An arginine stands beside a largely hydrophobic stretch of helices on KaiA, a circadian clock protein from cyanobacteria. This surface is the target of a 70-residue minibinder with three helices.

Target sequence: MGQACSISPDSVSPDLVSPDSVSPDLALPASVPLDSVDTQIPHKSLVAQQMRLAEKLKERLGYLGIYYKRSSKNFLRYMSLPQRQELLQQLKADYREIILSYFSQESGLNQKIDNFVNIAFFADVPIAQIVEIHMGLMDEFSKQLKLEGRSDEILQDYRLTLIDTIAHLCEMYRRSIPREPISKDQ

Starting binder: QKFSFTAEELIEALLEMLRIGLGGGVNSDDEELVKALRDYLEAALSGDYEAAKKAFEKFAREARRFVKSQ

Folding the sequences together gives this model.
């Protein structure tokens, strides 16, 4: 009987949907009974975990470029205006592909999100800029739908795509990059 | 490797990464952006569709303000 998905059979990967690459569910946790949320006062435990995460990230920020091999010369804020515009256009194009494939069940969606997030992470693109890219595309799609005489209410569903993409980026910051061992010496 | 989150852990991780992406400092404009994301995530997780819609619109406005201030 479990307090509902509180301790999902977590260790068994019950979905085999990669939770870290798809968060279909900000909605799924919404079905969790409030009782299970109250059991551990998660906000206090989460605050302590968040502070430890923040401290670990600050420790790694002392070698941030070293740990993830990010070079600050590649950061968006240090690019020339033409380079910045080119990167933002590429990010917009890549995000458009994520949007177009998000609900189509196409294979390769996770790779598109990973590619987008890798580019954003290594260029230190602010999350607020990603939100602006999303909103600009939603505005473009709304105009197209209106020209076709269609409602644009369906565009609300793409808020899930934005959060999933942001969650993917947060996962990159939170865990070591799995492709290569991380060297503290760099 | 297992990558599970509770809803609260995801919310707090997203909020902390947002703060880091804003440069680590916090001011009233930055706090409004962070609060707006929290309000959206909480409404979405509770299934309150109208509250989530309204909160997301505020989050998007705060994100635009942040980008313009850069």
């Amino acid at each position: 009987m479990g307090q509902a998905c509180s301790i999902s059979p977590d260790s068994v990967s019950p979905d085999l949907v990669s939770p870290d690459s798809v968060s279909p569910d900000l909605a799924l946790p919404a079905s969790v009974p409030l009782d299970s949320v109250d059991t551990q006062i998660p906000h206090k435990s989460l605050v302590a975990q968040q502070m430890r995460l923040a401290e670990k990230l600050k420790e790694r920020l002392g070698y941030l470029g070293i740990y993830y091999k990010r070079s600050s010369k590649n950061f968006l804020r240090y690019m020339s205006l033409p380079q910045r515009q080119e990167l933002l256009q590429q990010l917009k194009a890549d995000y458009r592909e994520i949007i177009l494939s998000y609900f189509s069940q196409e294979s390769g969606l996770n790779q598109k999100i990973d590619n987008f997030v890798n580019i954003a992470f290594f260029a230190d693109v602010p999350i607020a800029q990603i939100v602006e890219i999303h909103m600009g595309l939603m505005d473009e799609f709304s105009k197209q739908l209106k020209l076709e005489g269609r409602s644009d209410e369906i565009l609300q569903d793409y808020r899930l795509t934005l959060i999933d993409t942001i969650a993917h980026l947060c996962e990159m910051y939170r865990r070591s990059i799995p492709r290569e061992p991380i060297s503290k010496d760099q | 490797q297992k990558f599970s989150f509770t809803a609260e852990e995801l919310i707090e991780a997203l909020l902390e990464m947002l703060r880091i992406g804003l440069g680590g400092g916090v001011n009233s404009d930055d706090e409004e952006l962070v609060k707006a994301l929290r309000d959206y995530l909480e409404a979405a997780l509770s299934g309150d569709y109208e509250a989530a819609k309204k909160a997301f619109e505020k989050f998007a406005r705060e994100a635009r303000r942040f980008v313009k201030s850069q």

That arginine is the target's R159. All structures and effects here are computed predictions, not measurements. Mutations are always in the binder, and each variant is built on and compared with the baseline, the best design so far.

## A63E

A63, in helix 3, rests against the target's A128 and V131. In our computational screen, A63E is predicted to weaken binding greatly. No reliable pose emerges, probably because a long, charged side chain cannot fit this close nonpolar contact.

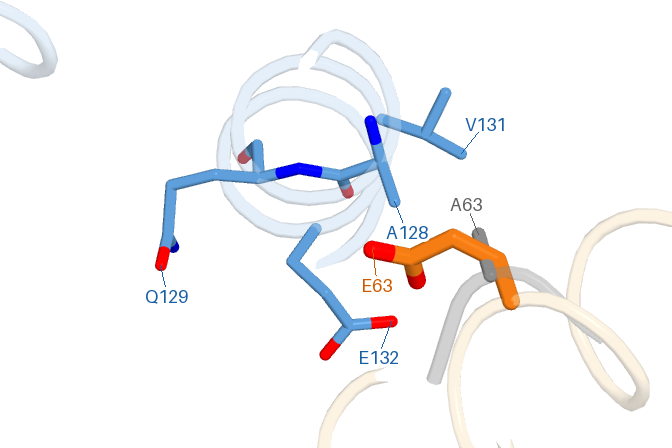
A63E near target A128, V131 and E132, with the old side chain gray, the new one orange and target residues blue. Each close-up shows one of several predicted models, with close polar atoms joined by dashes; some don't hold up in repeat predictions, and the text doesn't count them.

## A13G+L41W

A13, in helix 1, has no consistent target contact, while L41, in helix 2, meets the target's I163. In the modelled complex, the pair sharply reduces affinity. The binder finds no dependable placement. Tryptophan may crowd the interface or glycine may loosen the helix; neither is tested alone.

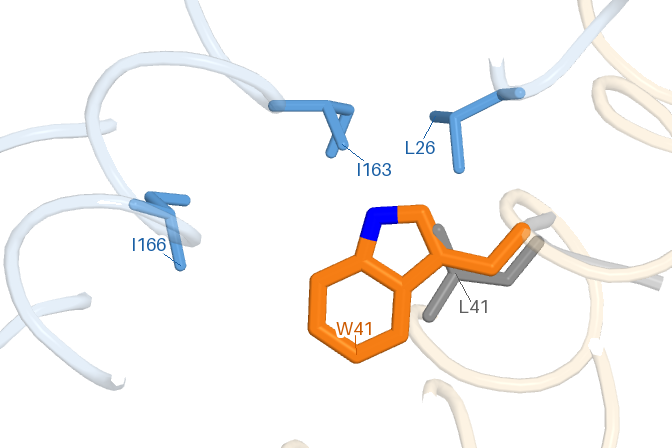
L41W with target L26, I163 and I166.

## E9K+A60R

E9, in helix 1, makes no lasting target contact, and A60, in helix 3, lies against the target's M135. This variant should bind far less tightly than the baseline. Its pose is unresolved. A bulky, charged arginine against methionine is the likelier cause, though E9K may contribute.

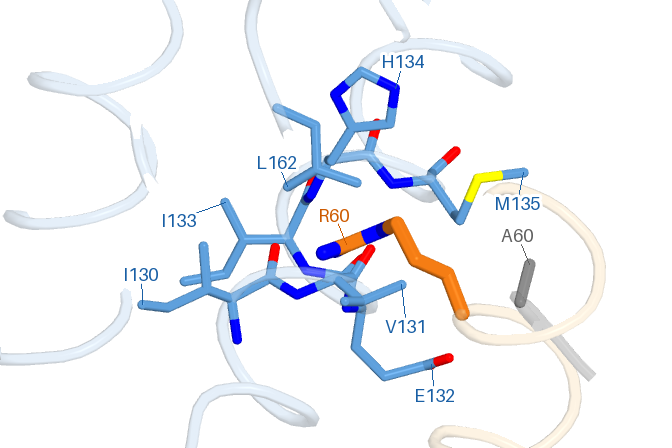
A60R with target V131, E132, M135 and L162.

## F3L+F5A

Both positions are in the opening loop, where only F5 touches the target, at R174. With F3L+F5A, predicted affinity decreases. Neither new residue holds a contact, and the binder shifts, bringing helix 1 against the target's K58 and L61. These gains may not make up for the lost aromatic contact.

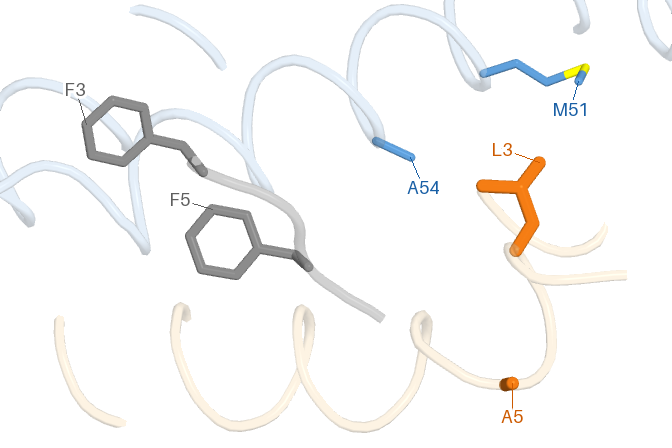
F3L+F5A with target M51 and A54.

## E8H

E8, in helix 1, has no regular partner on the target. On a quick computational pass, E8H seems to hurt binding. The pose moves, but histidine finds no partner either, so the contacts leave the loss unexplained.

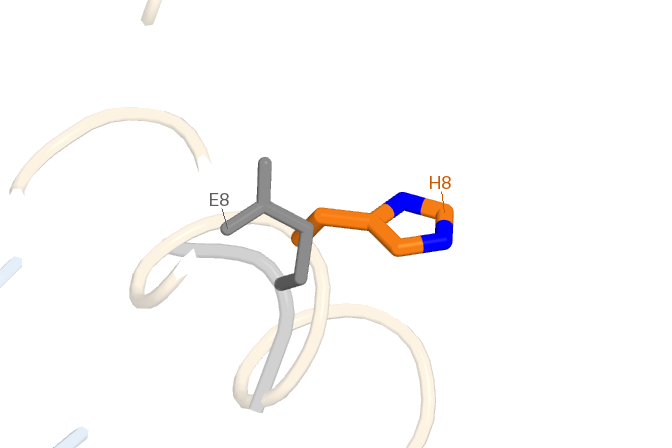
E8H, with no target residue close enough to draw.

## A44L

A44, in helix 2, makes no persistent target contact. The A44L variant is a weaker predicted binder than the baseline. Leucine only grazes the target's L160, while the binder's L10 and L14 settle on target L57. The extra bulk may push the binder into a less favorable position.

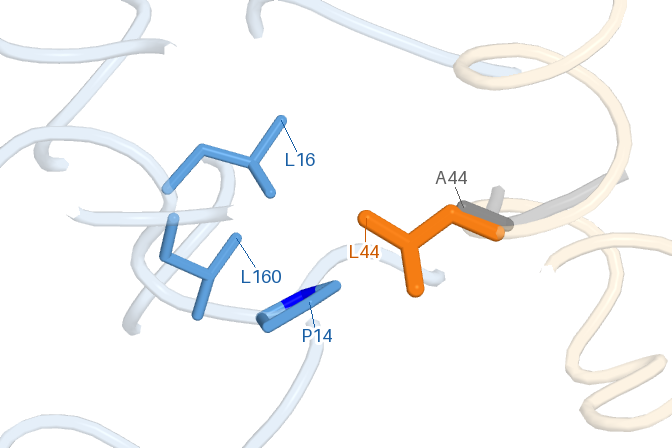
A44L with target P14, L16 and L160.

## R19E+K53D

R19, in helix 1, has no stable target contact, and K53, in helix 3, brushes the target's Q156 and R159. The pair is predicted to strengthen binding greatly and becomes the baseline.

D53 forms a salt bridge with R159, while E19 makes no steady contact. The binder also repositions, setting L22 on target I127 and F59 on target I166. Replacing like-charge repulsion with attraction plausibly explains the gain, although K53D is never separated from R19E.

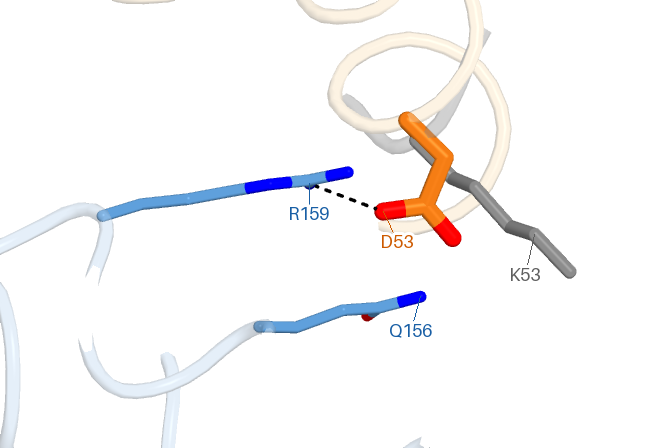
K53D with target Q156 and R159.

## F59L

F59, in helix 3, now spans the target's V131 and I166. In the modelled complex, F59L is roughly affinity-neutral, so the baseline stands. Leucine keeps V131 and gives up I166, suggesting that a smaller hydrophobic side chain suffices.

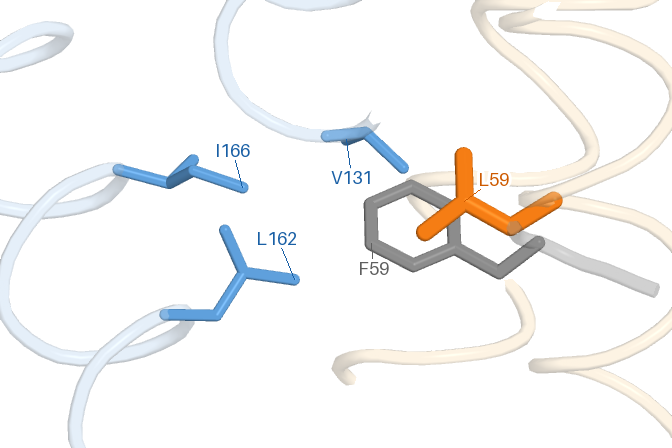
F59L with target V131, L162 and I166.

## A63V

A63 still sits against the target's A128 and V131. A63V should bind much less tightly than the baseline. No trustworthy pose results. Since nonpolar valine fares as glutamate does, the constraint is probably size: even two extra methyl groups seem too much.

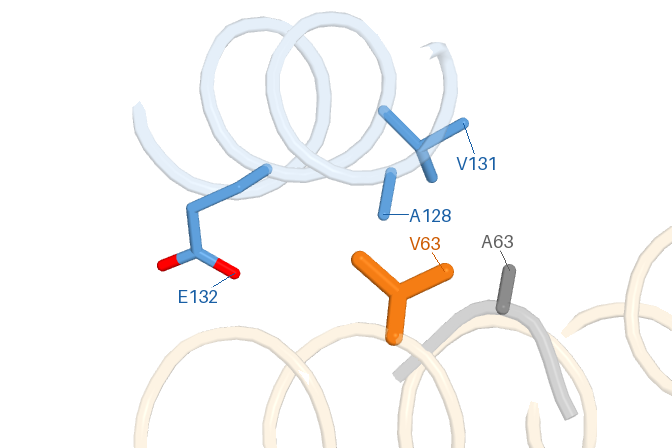
A63V with target A128, V131 and E132.

## T6E+F56S

T6, in the opening loop, skims the target's K58. F56, in helix 3, nestles among the target's M135, R159 and L162. With both mutations, affinity will probably fall steeply.

E6 skims target L61 instead. S56 hydrogen-bonds to R159 but reaches neither M135 nor L162, and the shifted binder loses packing at L22 and F66. A hydrogen bond appears a poor trade for the ring, though T6E may share responsibility.

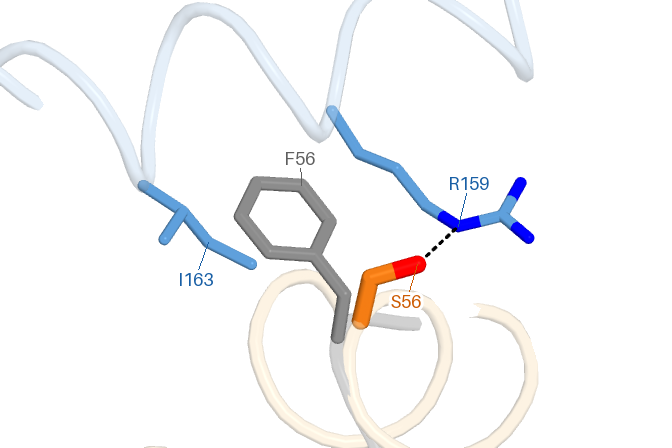
F56S with target R159 and I163.

## M17G

In this baseline, M17 of helix 1 leans on the target's C170 and R174. By prediction, M17G seems to help binding, and it joins R19E+K53D in the baseline.

Glycine makes only glancing contacts, but the binder resettles. Its A13 meets target R174, E16 forms a salt bridge with that arginine, and L45 reaches target L53, while L22 and Y40 each lose a contact. Removing the side chain may let helix 1 seat more favorably.

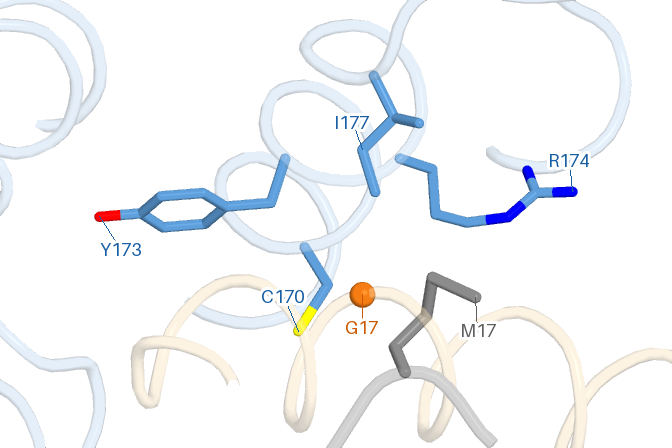
M17G with target C170, Y173, R174 and I177.

## A44L+F56Y

A44 now lightly touches the target's Q50 and L53, and F56 retains target M135, R159 and L162. This variant is predicted to be a weaker binder than the baseline.

L44 presses on Q50 and L53, but Y56 loses M135, and the binder's Y49 trades its hydrogen bond to the target's L46 backbone for packing nearby. Tyrosine's hydroxyl may suit the nonpolar patch poorly, but A44L alone is unfavorable on the starting design, so either could be responsible.

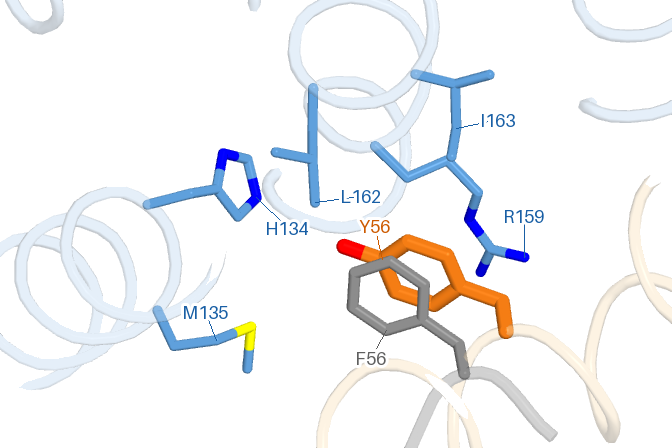
F56Y with target M135, R159 and L162.

## L10W+Y49M

L10, in helix 1, contacts the target's L57 and K58. Y49, in helix 3, lies on the target's L46 and hydrogen-bonds to its backbone. The pair is predicted to leave binding about unchanged and is not carried forward.

In a shifted pose, W10 meets target L53, A54 and I163, and M49 meets target H43. The binder's L45 loses its hold on Q50, L53 and A54, so tryptophan may simply be taking over leucine's surface.

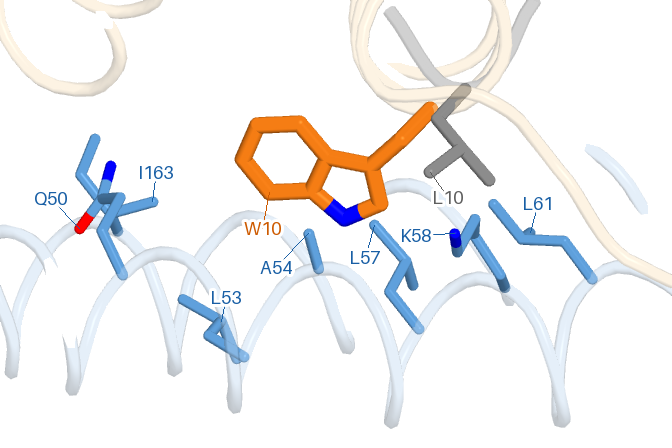
L10W with target L53, A54, L57, K58 and I163.

## L14I

L14, in helix 1, covers the target's A167 and C170. In the computed complex, L14I has little effect on affinity, and leucine stays. Isoleucine keeps both contacts and adds target L57, while the binder's Y49 loses its hydrogen bond. Similar size and hydrophobicity probably make the two interchangeable.

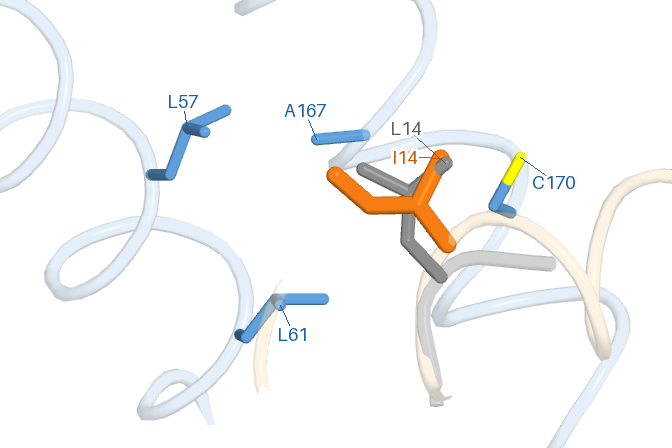
L14I with target L57, A167 and C170.

## L33S+R64K

L33, in helix 2, grazes the target's A128, and R64, in helix 3, forms a salt bridge with the target's E132. This variant should bind about as well as the baseline, which is retained.

S33 still grazes A128, and K64 lies against E132 without the bridge. As the pose shifts, the binder's L18 and V26 gain contacts while L10, A13 and L45 lose some. The bridge seems dispensable here, perhaps because the positive charge remains.

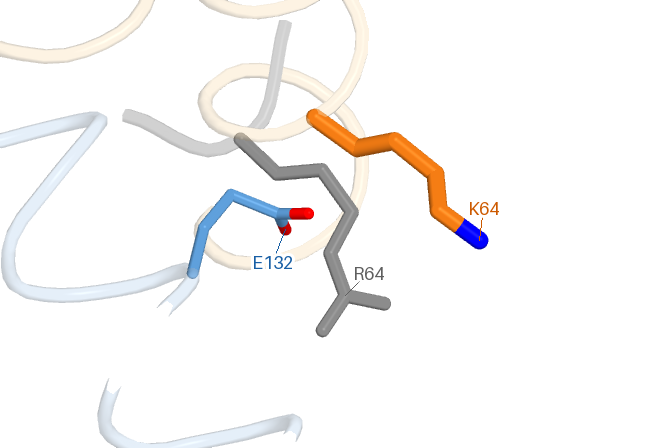
R64K with target E132.

## L18N+R64E

L18, in helix 1, rests on the target's I127, and R64 pairs with target E132. With L18N+R64E, expected affinity drops sharply. No convincing pose is found. Asparagine removes a hydrophobic contact and glutamate brings like charges together, and either could account for the loss.

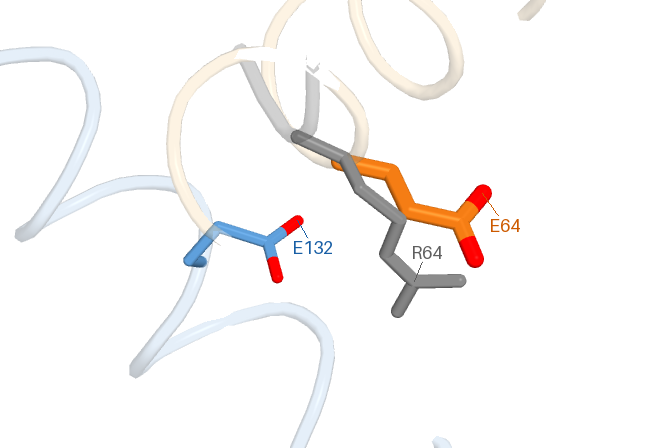
R64E with target E132.

## F56E

F56 lies among the target's M135, R159 and L162. In the prediction, F56E seems to hurt binding severely. Glutamate forms a salt bridge with R159 and keeps M135, but loses L162, and the displaced binder sheds contacts at L14 and L45. As with serine, a polar bond to the arginine apparently cannot replace the ring's packing.

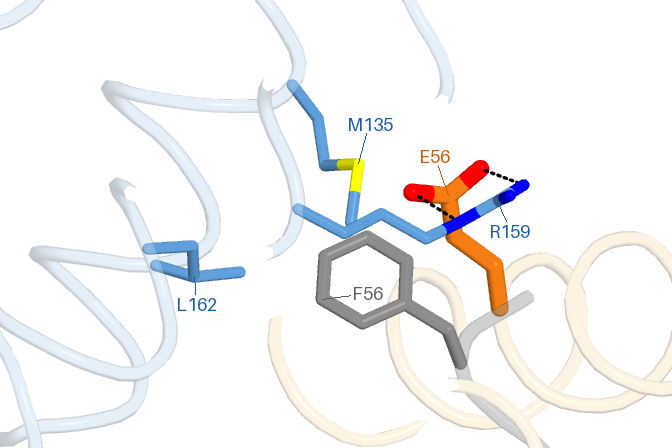
F56E with target M135, R159 and L162.

## What the target wants

The best design carries M17G+R19E+K53D and is predicted to bind far better than the starting binder, with a confidently modelled interface.

Final binder: QKFSFTAEELIEALLEGLEIGLGGGVNSDDEELVKALRDYLEAALSGDYEAADKAFEKFAREARRFVKSQ

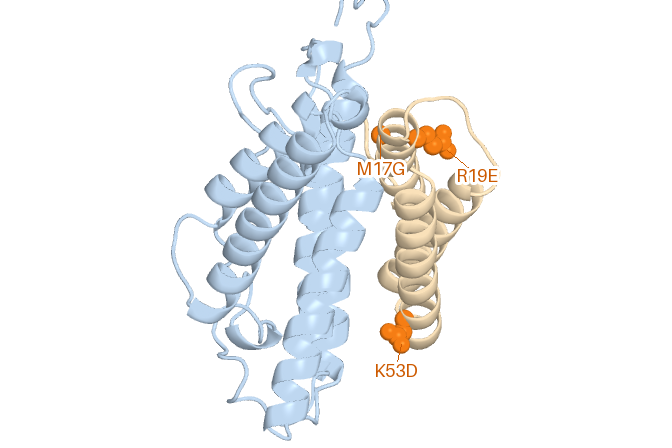
The final complex, with the target pale blue, the binder pale orange and side chains that differ from the start as orange spheres.

The predictions favor a close, hydrophobic fit along binder helix 3: phenylalanine at 56 against target M135, R159 and L162, phenylalanine or leucine at 59, and alanine at 63 and probably 60. On the other helices, binder L10, L14, L18, L41 and L45 cover nonpolar surface, with isoleucine tolerated at 14. Glycine is preferred to methionine at 17, and alanine to leucine at 44.

Around this core, the models favor complementary charges: binder D53 facing target R159, E16 facing R174, and arginine or lysine at 64 facing E132. They argue against enlarging A63 and against trading F56 for a polar residue, even one that bonds to R159. Bulk at 41 or 60, a polar residue at 18 and an acid at 64 also look risky, though each is seen only alongside another mutation.